The starting design was a nanobody (VHH) modelled against a lipid A deacylase from Variovorax.

Target sequence: MSNALSSPNFSAPWRRSLKAATWLCLGLCLSHAGDTAAQAFAPPDSAFVQAGSSHGTRTLTVGLSWDLPYRWQLGPGELSSYLEASYAYWQIQSADRSGLSHLSQLALVPVLRYRPADGASPWFFETGLGVTATSSVYKTRQKSFSTSFNFSTHLAVGRSFGEQRRHEIALRLEHFSNAGIKHPNPGENFVQIRYARRF

Starting nanobody: QVKLEESGGGLVQAGGSLRLSCAASGRTSSIYAMGWFRQTPGKERELVAAIKSVRGKTHYADSVKGRFTISRDNAKSTVYLQMNSLKPEDTAVYYCAAEFLPFAPAYWGPGTQVTVSS

Predicted complex (target, then binder):
């Protein structure tokens, strides 16, 4: 049985400003690191936009990815790796309320990608396991997480198209939970669609 | 860990060429990217050129595009910087750097002096 914990009483505008300033600083640091990577030697290899849904929650995610040097032959195909970093906006609604709540999420996720036909296939499959942080604890009428730090795991199937395989579309199933570190831990599952552009 | 050793620096006249080498030893199979930075006294280090391990993608500072070429010996974890049409403003200490992951701190070599006389 889940207890609906009332959120902390953070109605003061200056507390929202401090949280916004914290996320702005993180965004600026990531932007600066991205700018440094683009100027220095770690520029991203792709960017993506992604939309997702679970019961009563919708998400919009943007992110960047960096190809990593770890690759393997696996049967008739190739396994490769990349790291992604993302920002997501979560819009949360309850059937018993007319209002919406929202939160922001940052994520850092190492991903394994498999391509059949020795890497020649336009189709690919992915799985990843990473870490996330949200601006507040995720709560709906039916569920209440207990942590703002949670793990992400996902499976995906996608297809590359266009010249040099610069465009990708993927369908994803992603799960967020704290892996039982603190209770309650009901988890949340999202179905997502992603468009990625490779540079 | 990884160790970086630069070589090939020196004195050269304007319009001349130099080739810098950077040999990486240790756990080199996990290097994500290598590159060259330069620094003049009183200024911050600036990127000159970088090369990624995946597909060998390269990136250059605007000030050196068309004059400098970065390359990698796939077998040796060694990176080269061919510097052509050198100008006096290219005078700096040149540092090799290696990065194991995006967002991680880089490893640095001790640096090699390049001096371009007019």
């Amino acid at each position: 049985m889940s207890n609906a914990l009332s959120s902390p009483n953070f109605s003061a505008p200056w507390r929202r400003s401090l949280k916004a300033a914290t996320w702005l600083c993180l965004g600026l640091c990531l932007s600066h690191a991205g700018d440094t990577a683009a100027q220095a030697f770690a520029p991203p290899d792709s960017a993506f936009v992604q939309a997702g849904s679970s019961h009563g929650t919708r998400t919009l995610t943007v992110g960047l990815s960096w190809d990593l040097p770890y690759r393997w032959q696996l049967g008739p195909g190739e396994l490769s790796s990349y790291l992604e970093a993302s920002y997501a906006y979560w819009q949360i609604q309850s059937a018993d309320r007319s209002g919406l709540s929202h939160l922001s999420q940052l994520a850092l996720v190492p991903v394994l990608r498999y391509r059949p036909a020795d890497g020649a296939s336009p189709w690919f499959f992915e799985t990843g396991l990473g870490v996330t942080a949200t601006s507040s604890v995720y709560k709906t009428r039916q569920k209440s997480f207990s942590t703002s730090f949670n793990f992400s795991t996902h499976l995906a199937v996608g297809r590359s198209f266009g010249e040099q395989r610069r465009h990708e579309i993927a369908l994803r199933l992603e799960h967020f939970s704290n892996a039982g570190i603190k209770h309650p831990n009901p988890g949340e599952n999202f179905v997502q669609i992603r468009y990625a552009r490779r540079f | 860990q990884v160790k970086l050793e630069e070589s090939g620096g020196g004195l050269v006249q304007a319009g001349g060429s130099l080739r810098l080498s950077c040999a990486a030893s240790g756990r080199t199979s996990s290097i994500y990217a290598m590159g060259w930075f330069r620094q003049t006294p009183g200024k911050e280090r600036e990127l000159v050129a970088a090369i990624k391990s995946v597909r060998g993608k390269t990136h250059y500072a605007d000030s050196v595009k068309g004059r400098f070429t970065i390359s990698r010996d796939n077998a040796k974890s060694t990176v080269y910087l061919q510097m052509n049409s050198l100008k006096p403003e290219d005078t700096a200490v040149y540092y090799c750097a290696a990065e194991f992951l995006p967002f991680a701190p880089a490893y640095w070599g001790p640096g090699t002096q390049v001096t371009v006389s007019s």

Numbering is sequential along each chain, not an antibody scheme. The binder's Ala33, Glu99 and framework Phe37 surrounded the target's loop residue Phe41. Tyr32 in CDR1 and Pro102 and Phe103 in CDR3 covered a hydrophobic patch around the target's Trp66, while Lys52 and Lys57 in CDR2 formed salt bridges with the target's Asp45.

All structures and outcomes here were computed, and none was measured in a laboratory. Each step applied swaps to the parent, the best binder so far.

## Step 1

With methionine in place of Ala98 and serine in place of Leu101, the binder was predicted to bind far worse. These CDR3 residues had only grazed the target's Phe41 and Leu68, respectively. No reliable pose emerged, and such light contacts did not explain the loss.

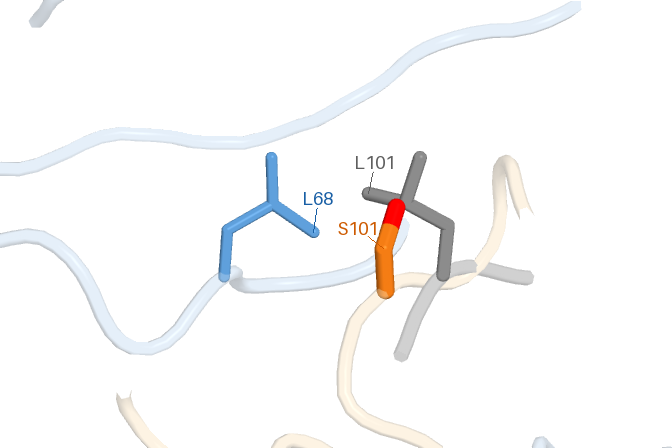
Serine in place of Leu101, overlaid on the parent's pose near target Leu68, with the old side chain gray, the new orange and target residues blue. Only one of the repeated predictions is pictured each time, with dashes for its possible hydrogen bonds; only those that persist from model to model count as bonds in the text.

## Step 2

The variant with glycine in place of both Tyr32 and Phe103 and valine in place of Ala97 was predicted to associate far less readily than the parent. It could not be placed confidently. Both lost rings had rested on the target's Trp66, so their removal probably left that patch uncovered.

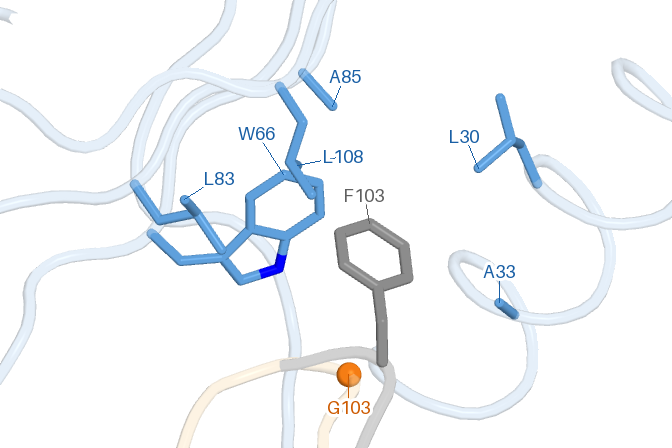
Glycine in place of Phe103, overlaid on the parent's pose near target Trp66, Leu83 and Leu108.

## Step 3

With phenylalanine in place of Tyr32, tyrosine in place of Met34 and leucine in place of Pro102, the modelled complex seemed more loosely bound. The ring at 32 left the target's Ala42 and Trp66 for Pro69, keeping Leu68, which binder residue 102 no longer reached. The binder's Lys57 also lost its salt bridge. No single swap could be blamed.

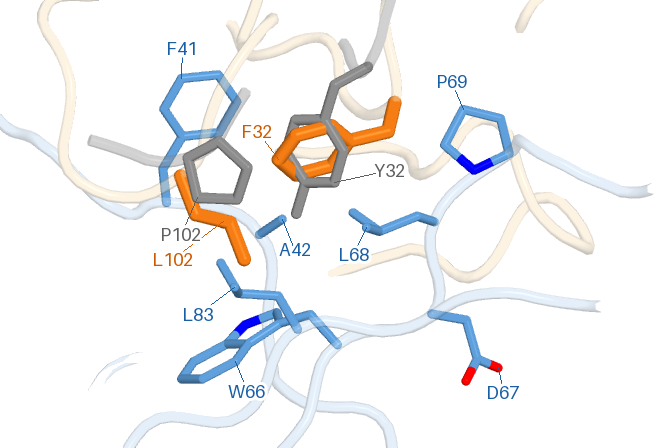
Phenylalanine in place of Tyr32 and leucine in place of Pro102, near target Trp66, Leu68 and Leu83.

## Step 4

Tyrosine in place of Lys52 left predicted binding far worse, with no dependable pose. The lysine had lain against the target's Ala42 and Pro43, hydrogen-bonded to the Pro43 backbone and paired with Asp45. A bulky, neutral ring presumably could not reproduce that combination of reach and charge.

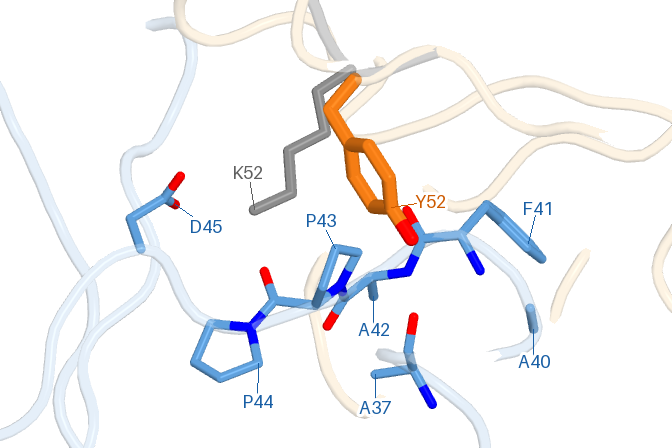
Tyrosine in place of Lys52, overlaid on the parent's pose near target Pro43 and Asp45.

## Step 5

Leucine in place of Met34, proline in place of Lys52 and tryptophan in place of Pro102 gave a variant expected to associate far less readily. Its position was uncertain. Losing the lysine may have sufficed, although tryptophan could also have crowded the target's Trp66, Leu68 and Leu83.

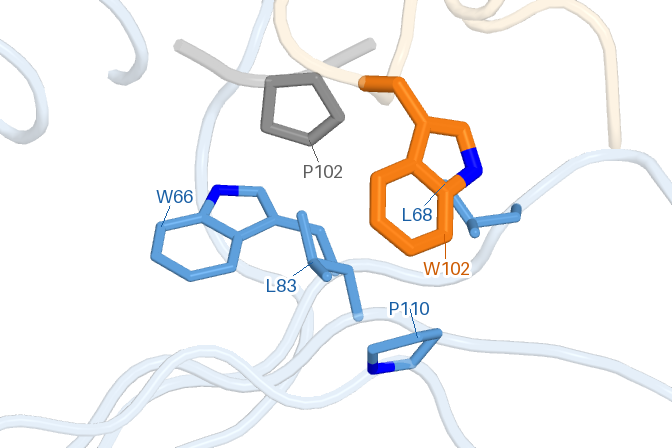
Tryptophan in place of Pro102, overlaid on the parent's pose near target Trp66, Leu68 and Leu83.

## Step 6

With valine in place of Ser30 and phenylalanine in place of Lys52, the predicted complex seemed much looser. No pose was trustworthy. The serine had touched the target's Tyr70, but the missing lysine was again the likelier cause.

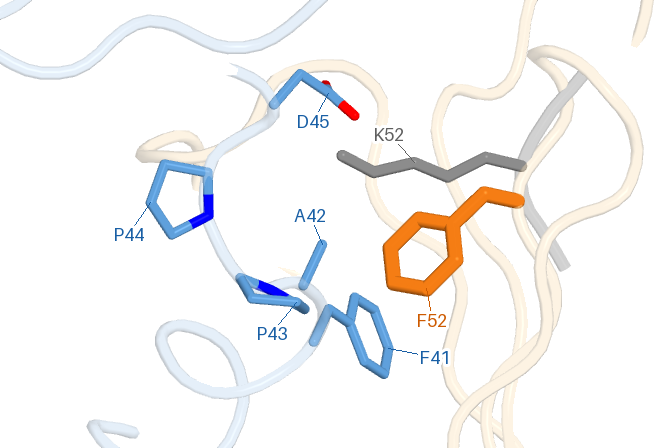
Phenylalanine in place of Lys52, near target Ala42, Pro43 and Asp45.

## Step 7

With leucine in place of Ser29 and lysine in place of Val54, the binder's predicted binding worsened. The leucine found no lasting contact. The lysine gained a salt bridge to the target's Asp67, but gave up valine's packing on Leu68 and Pro69 and approached the target's like-charged Arg71, apparently a poor trade.

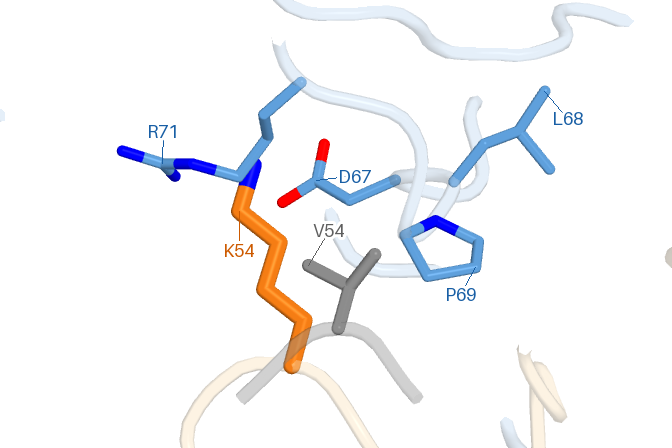
Lysine in place of Val54, near target Asp67, Leu68, Pro69 and Arg71.

## Step 8

The variant carrying glycine in place of Ala33, proline in place of Lys52 and lysine in place of Leu101 was computed to associate far less readily. No credible pose remained. Besides losing the lysine that paired with the target's Asp45, it lacked the methyl group that had met the target's Phe41.

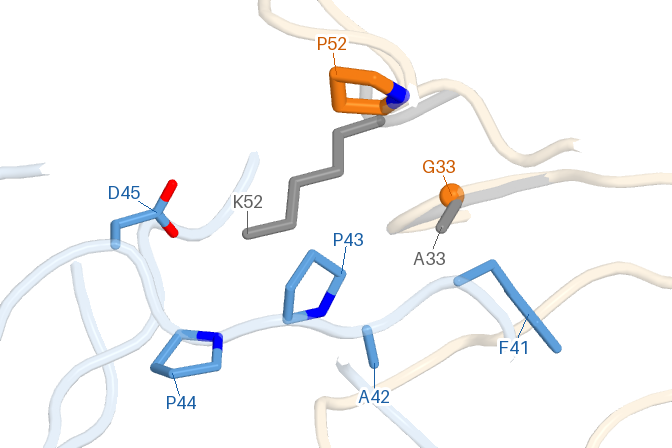
Proline in place of Lys52 and glycine in place of Ala33, overlaid on the parent's pose near target Phe41 and Asp45.

## Step 9

With glycine in place of Ser30, glutamate in place of Lys57 and leucine in place of Ala97, the modelled complex seemed less tightly bound. The glycine made a backbone hydrogen bond to the target's Tyr70, and the leucine reached the target's Phe41. The glutamate, however, set a negative charge beside the target's Asp45, and replacing a salt bridge with repulsion probably outweighed those gains.

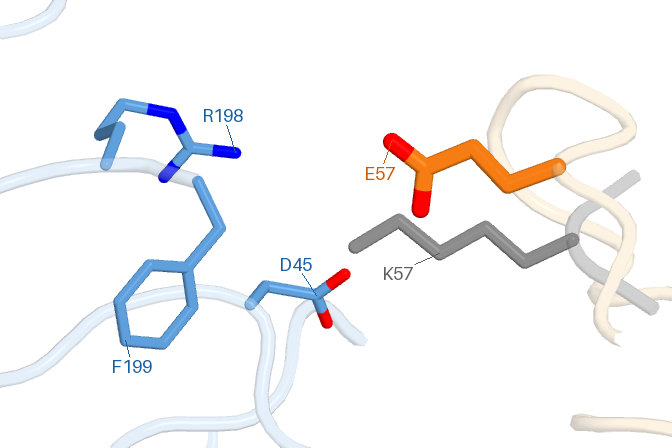
Glutamate in place of Lys57, near target Asp45 and Arg198.

## Step 10

Leucine in place of Ala33 made the binder's expected binding worse. The pose shifted, and the leucine lay on the target's Ala42 instead of Phe41, suggesting that the original space suited only a small side chain.

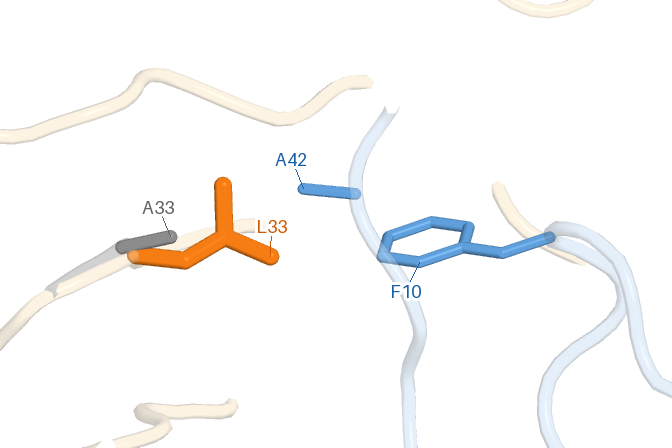
Leucine in place of Ala33 near target Phe10 and Ala42, with the old binder overlaid on the new pose.

## Step 11

Alanine in place of both Ser29 and Leu101, with phenylalanine in place of Lys57, gave far less ready association in the prediction. The binder had no convincing placement. The first two residues had scarcely met the target, pointing tentatively to the lost salt bridge with its Asp45.

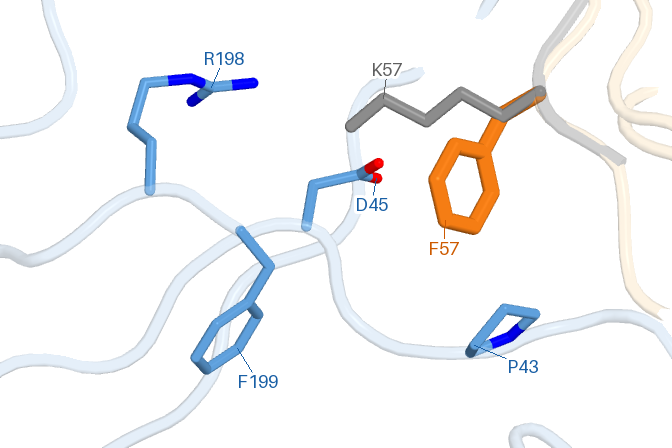
Phenylalanine in place of Lys57, overlaid on the parent's pose near target Asp45 and Arg198.

## Step 12

With lysine in place of Tyr32 and serine in place of His59, the computed complex seemed far more loosely bound. Its pose was unresolved. The histidine had only brushed the target's Ala40, so the likelier problem was a charge where a ring had covered the target's Ala42, Trp66 and Leu68.

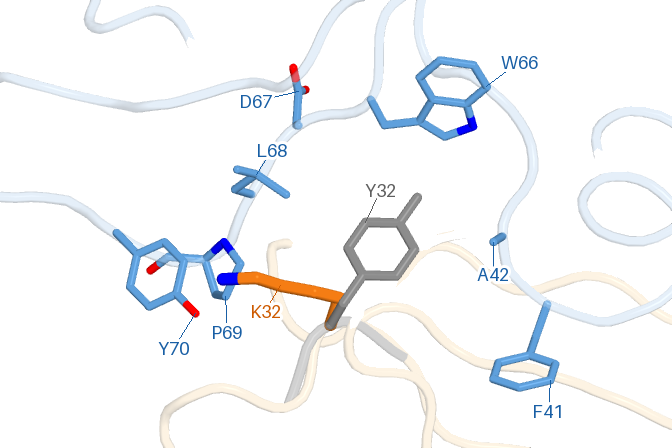
Lysine in place of Tyr32, overlaid on the parent's pose near target Ala42, Trp66 and Leu68.

## Step 13

With phenylalanine in place of Tyr32, the binder was predicted to bind better, and it became the parent. The ring kept its contacts with the target's Ala42, Trp66 and Leu68, and the binder's Lys52 added packing against the target's Asp45. Shedding the hydroxyl may have suited the nonpolar patch. The loss in step 3 thus probably involved the accompanying swaps.

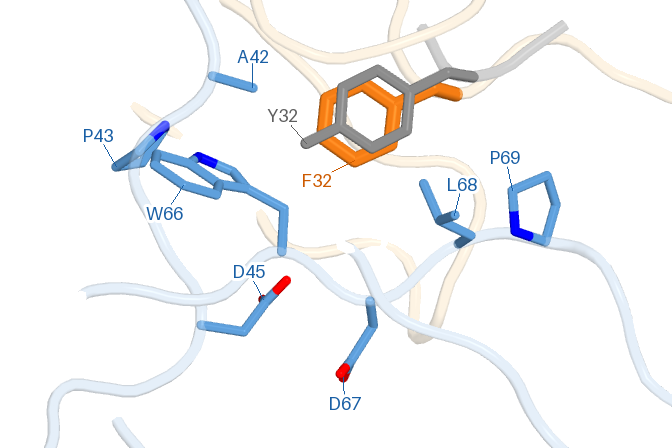
Phenylalanine in place of Tyr32, near target Ala42, Trp66 and Leu68.

## Step 14

The variant with aspartate in place of Ser29 and glutamine in place of Glu99 was predicted to associate more readily, and both swaps were carried forward. Residue 29 still skimmed the target's Pro69 and residue 99 still lay on its Phe41, while the binder's Pro102 regained the target's Leu68. A neutral amide may have been easier to bury against Phe41, but neither swap was tested alone.

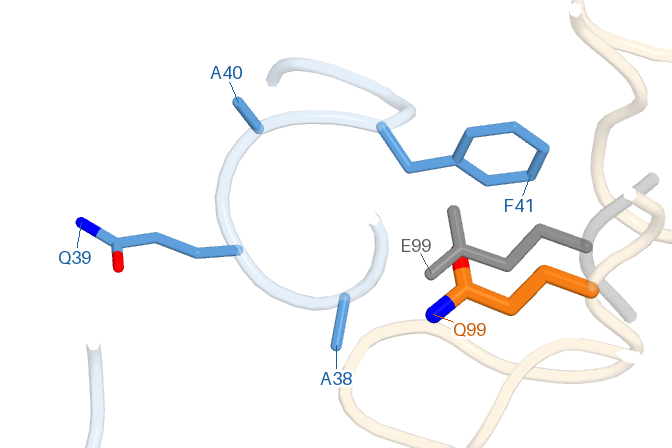
Glutamine in place of Glu99, near target Gln39, Ala40 and Phe41.

## Step 15

With glutamate in place of Lys52 and tyrosine in place of Gln99, the modelled complex seemed much more loosely bound. No firm pose was found. The glutamate would be expected to repel the target's Asp45, and the tyrosine may have crowded the target's Phe41.

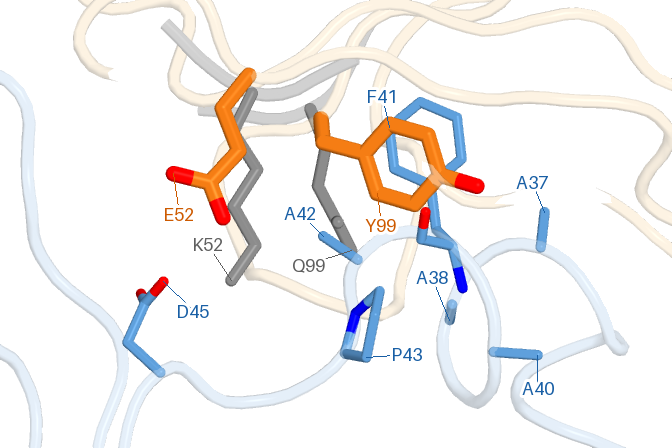
Glutamate in place of Lys52 and tyrosine in place of Gln99, overlaid on the parent's pose near target Phe41 and Asp45.

## Step 16

Isoleucine in place of Met34 left predicted binding about as before, and it was not kept. Both hydrophobic side chains sat at the very edge of the target's Phe41, consistent with a minor role in the interface.

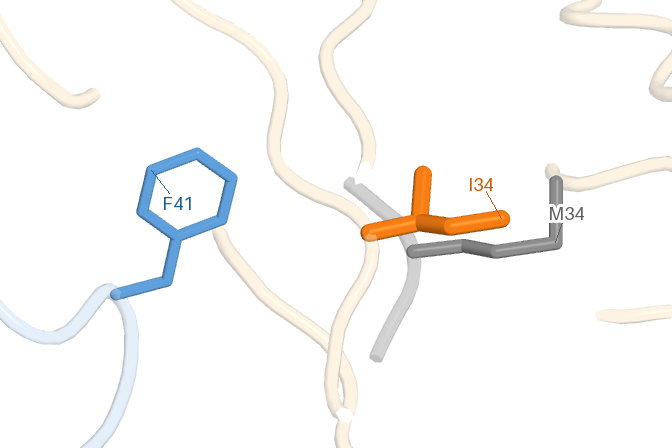
Isoleucine in place of Met34, near target Phe41.

## Step 17

Isoleucine in place of Thr28, tyrosine in place of Phe100 and serine in place of Ala104 gave a variant expected to associate more readily, which became the parent. Only residue 100 grazed the target, at Tyr70, so the effect was probably indirect. The binder's Gln99 gained a hydrogen bond to the target's Phe41 backbone, and binder Ser53 and Phe103 reached target Pro69 and Gln39, respectively. Binder Ser30, Phe32 and Leu47 each lost some packing.

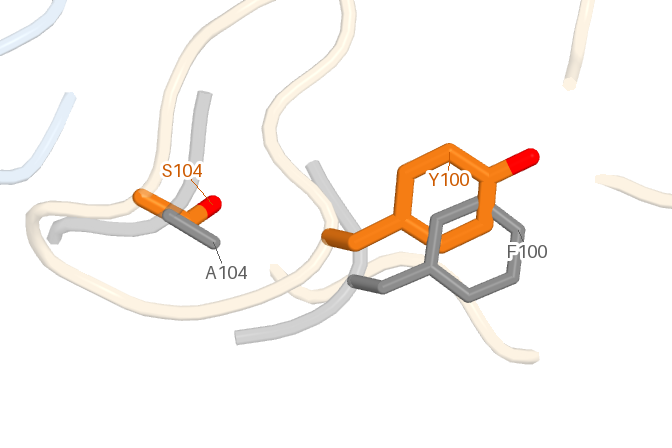
Tyrosine in place of Phe100 and serine in place of Ala104, with no target residue close enough to draw.

## Step 18

With methionine in place of His59 and tyrosine in place of Gln99, the predicted complex seemed far looser. The pose moved. The methionine kept the target's Pro43 and added Ala42, but the tyrosine traded glutamine's backbone hydrogen bonds to the target's Gln39 and Phe41 for one to Ala40. Binder residues 33, 37 and 99 all left Phe41, suggesting that the grip on that ring had been pried open.

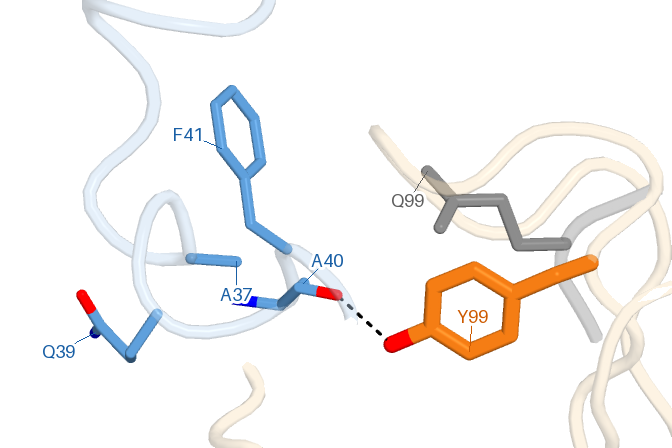
Tyrosine in place of Gln99, near target Gln39, Ala40 and Phe41.

## The resulting design

The best design came from step 17. It carried Ile28, Asp29, Phe32, Gln99, Tyr100 and Ser104, and was predicted to bind far better than the start, with a confidently modelled interface.

Final nanobody: QVKLEESGGGLVQAGGSLRLSCAASGRIDSIFAMGWFRQTPGKERELVAAIKSVRGKTHYADSVKGRFTISRDNAKSTVYLQMNSLKPEDTAVYYCAAQYLPFSPAYWGPGTQVTVSS

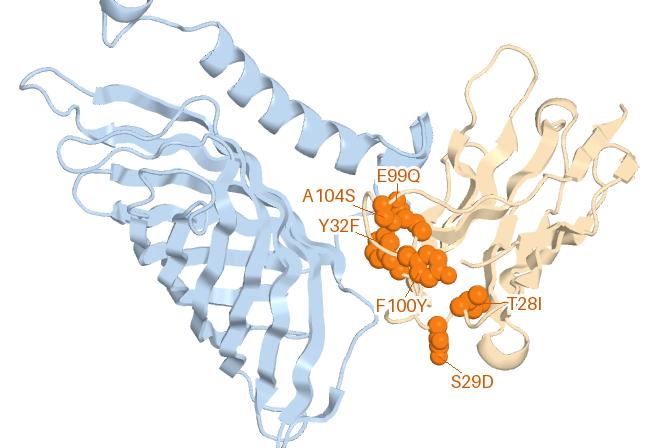
The final complex, with the target pale blue, the binder pale orange and side chains differing from the start as orange spheres.

The predictions favored a binder that enclosed the target's Phe41 with a small Ala33, an aromatic Phe37 and a neutral Gln99 able to hydrogen-bond to the loop backbone. The target's Trp66 and Leu68 patch suited nonpolar cover from the binder's Phe32, Val54, Pro102 and Phe103. The target's Asp45 called for positive charge, supplied in the final model by the binder's Lys52, Arg55 and Lys57. Every variant lacking Lys52 lost its pose.

The predictions argued against neutral or acidic residues at binder positions 52 and 57, extra bulk at 33 or 99, lysine at 32 or 54, and stripping the rings from 32 and 103. Of these warnings, only those for 33 and 52 rested on single swaps. The favored changes at the interface were conservative ones that preserved both the nonpolar cover and the salt bridges.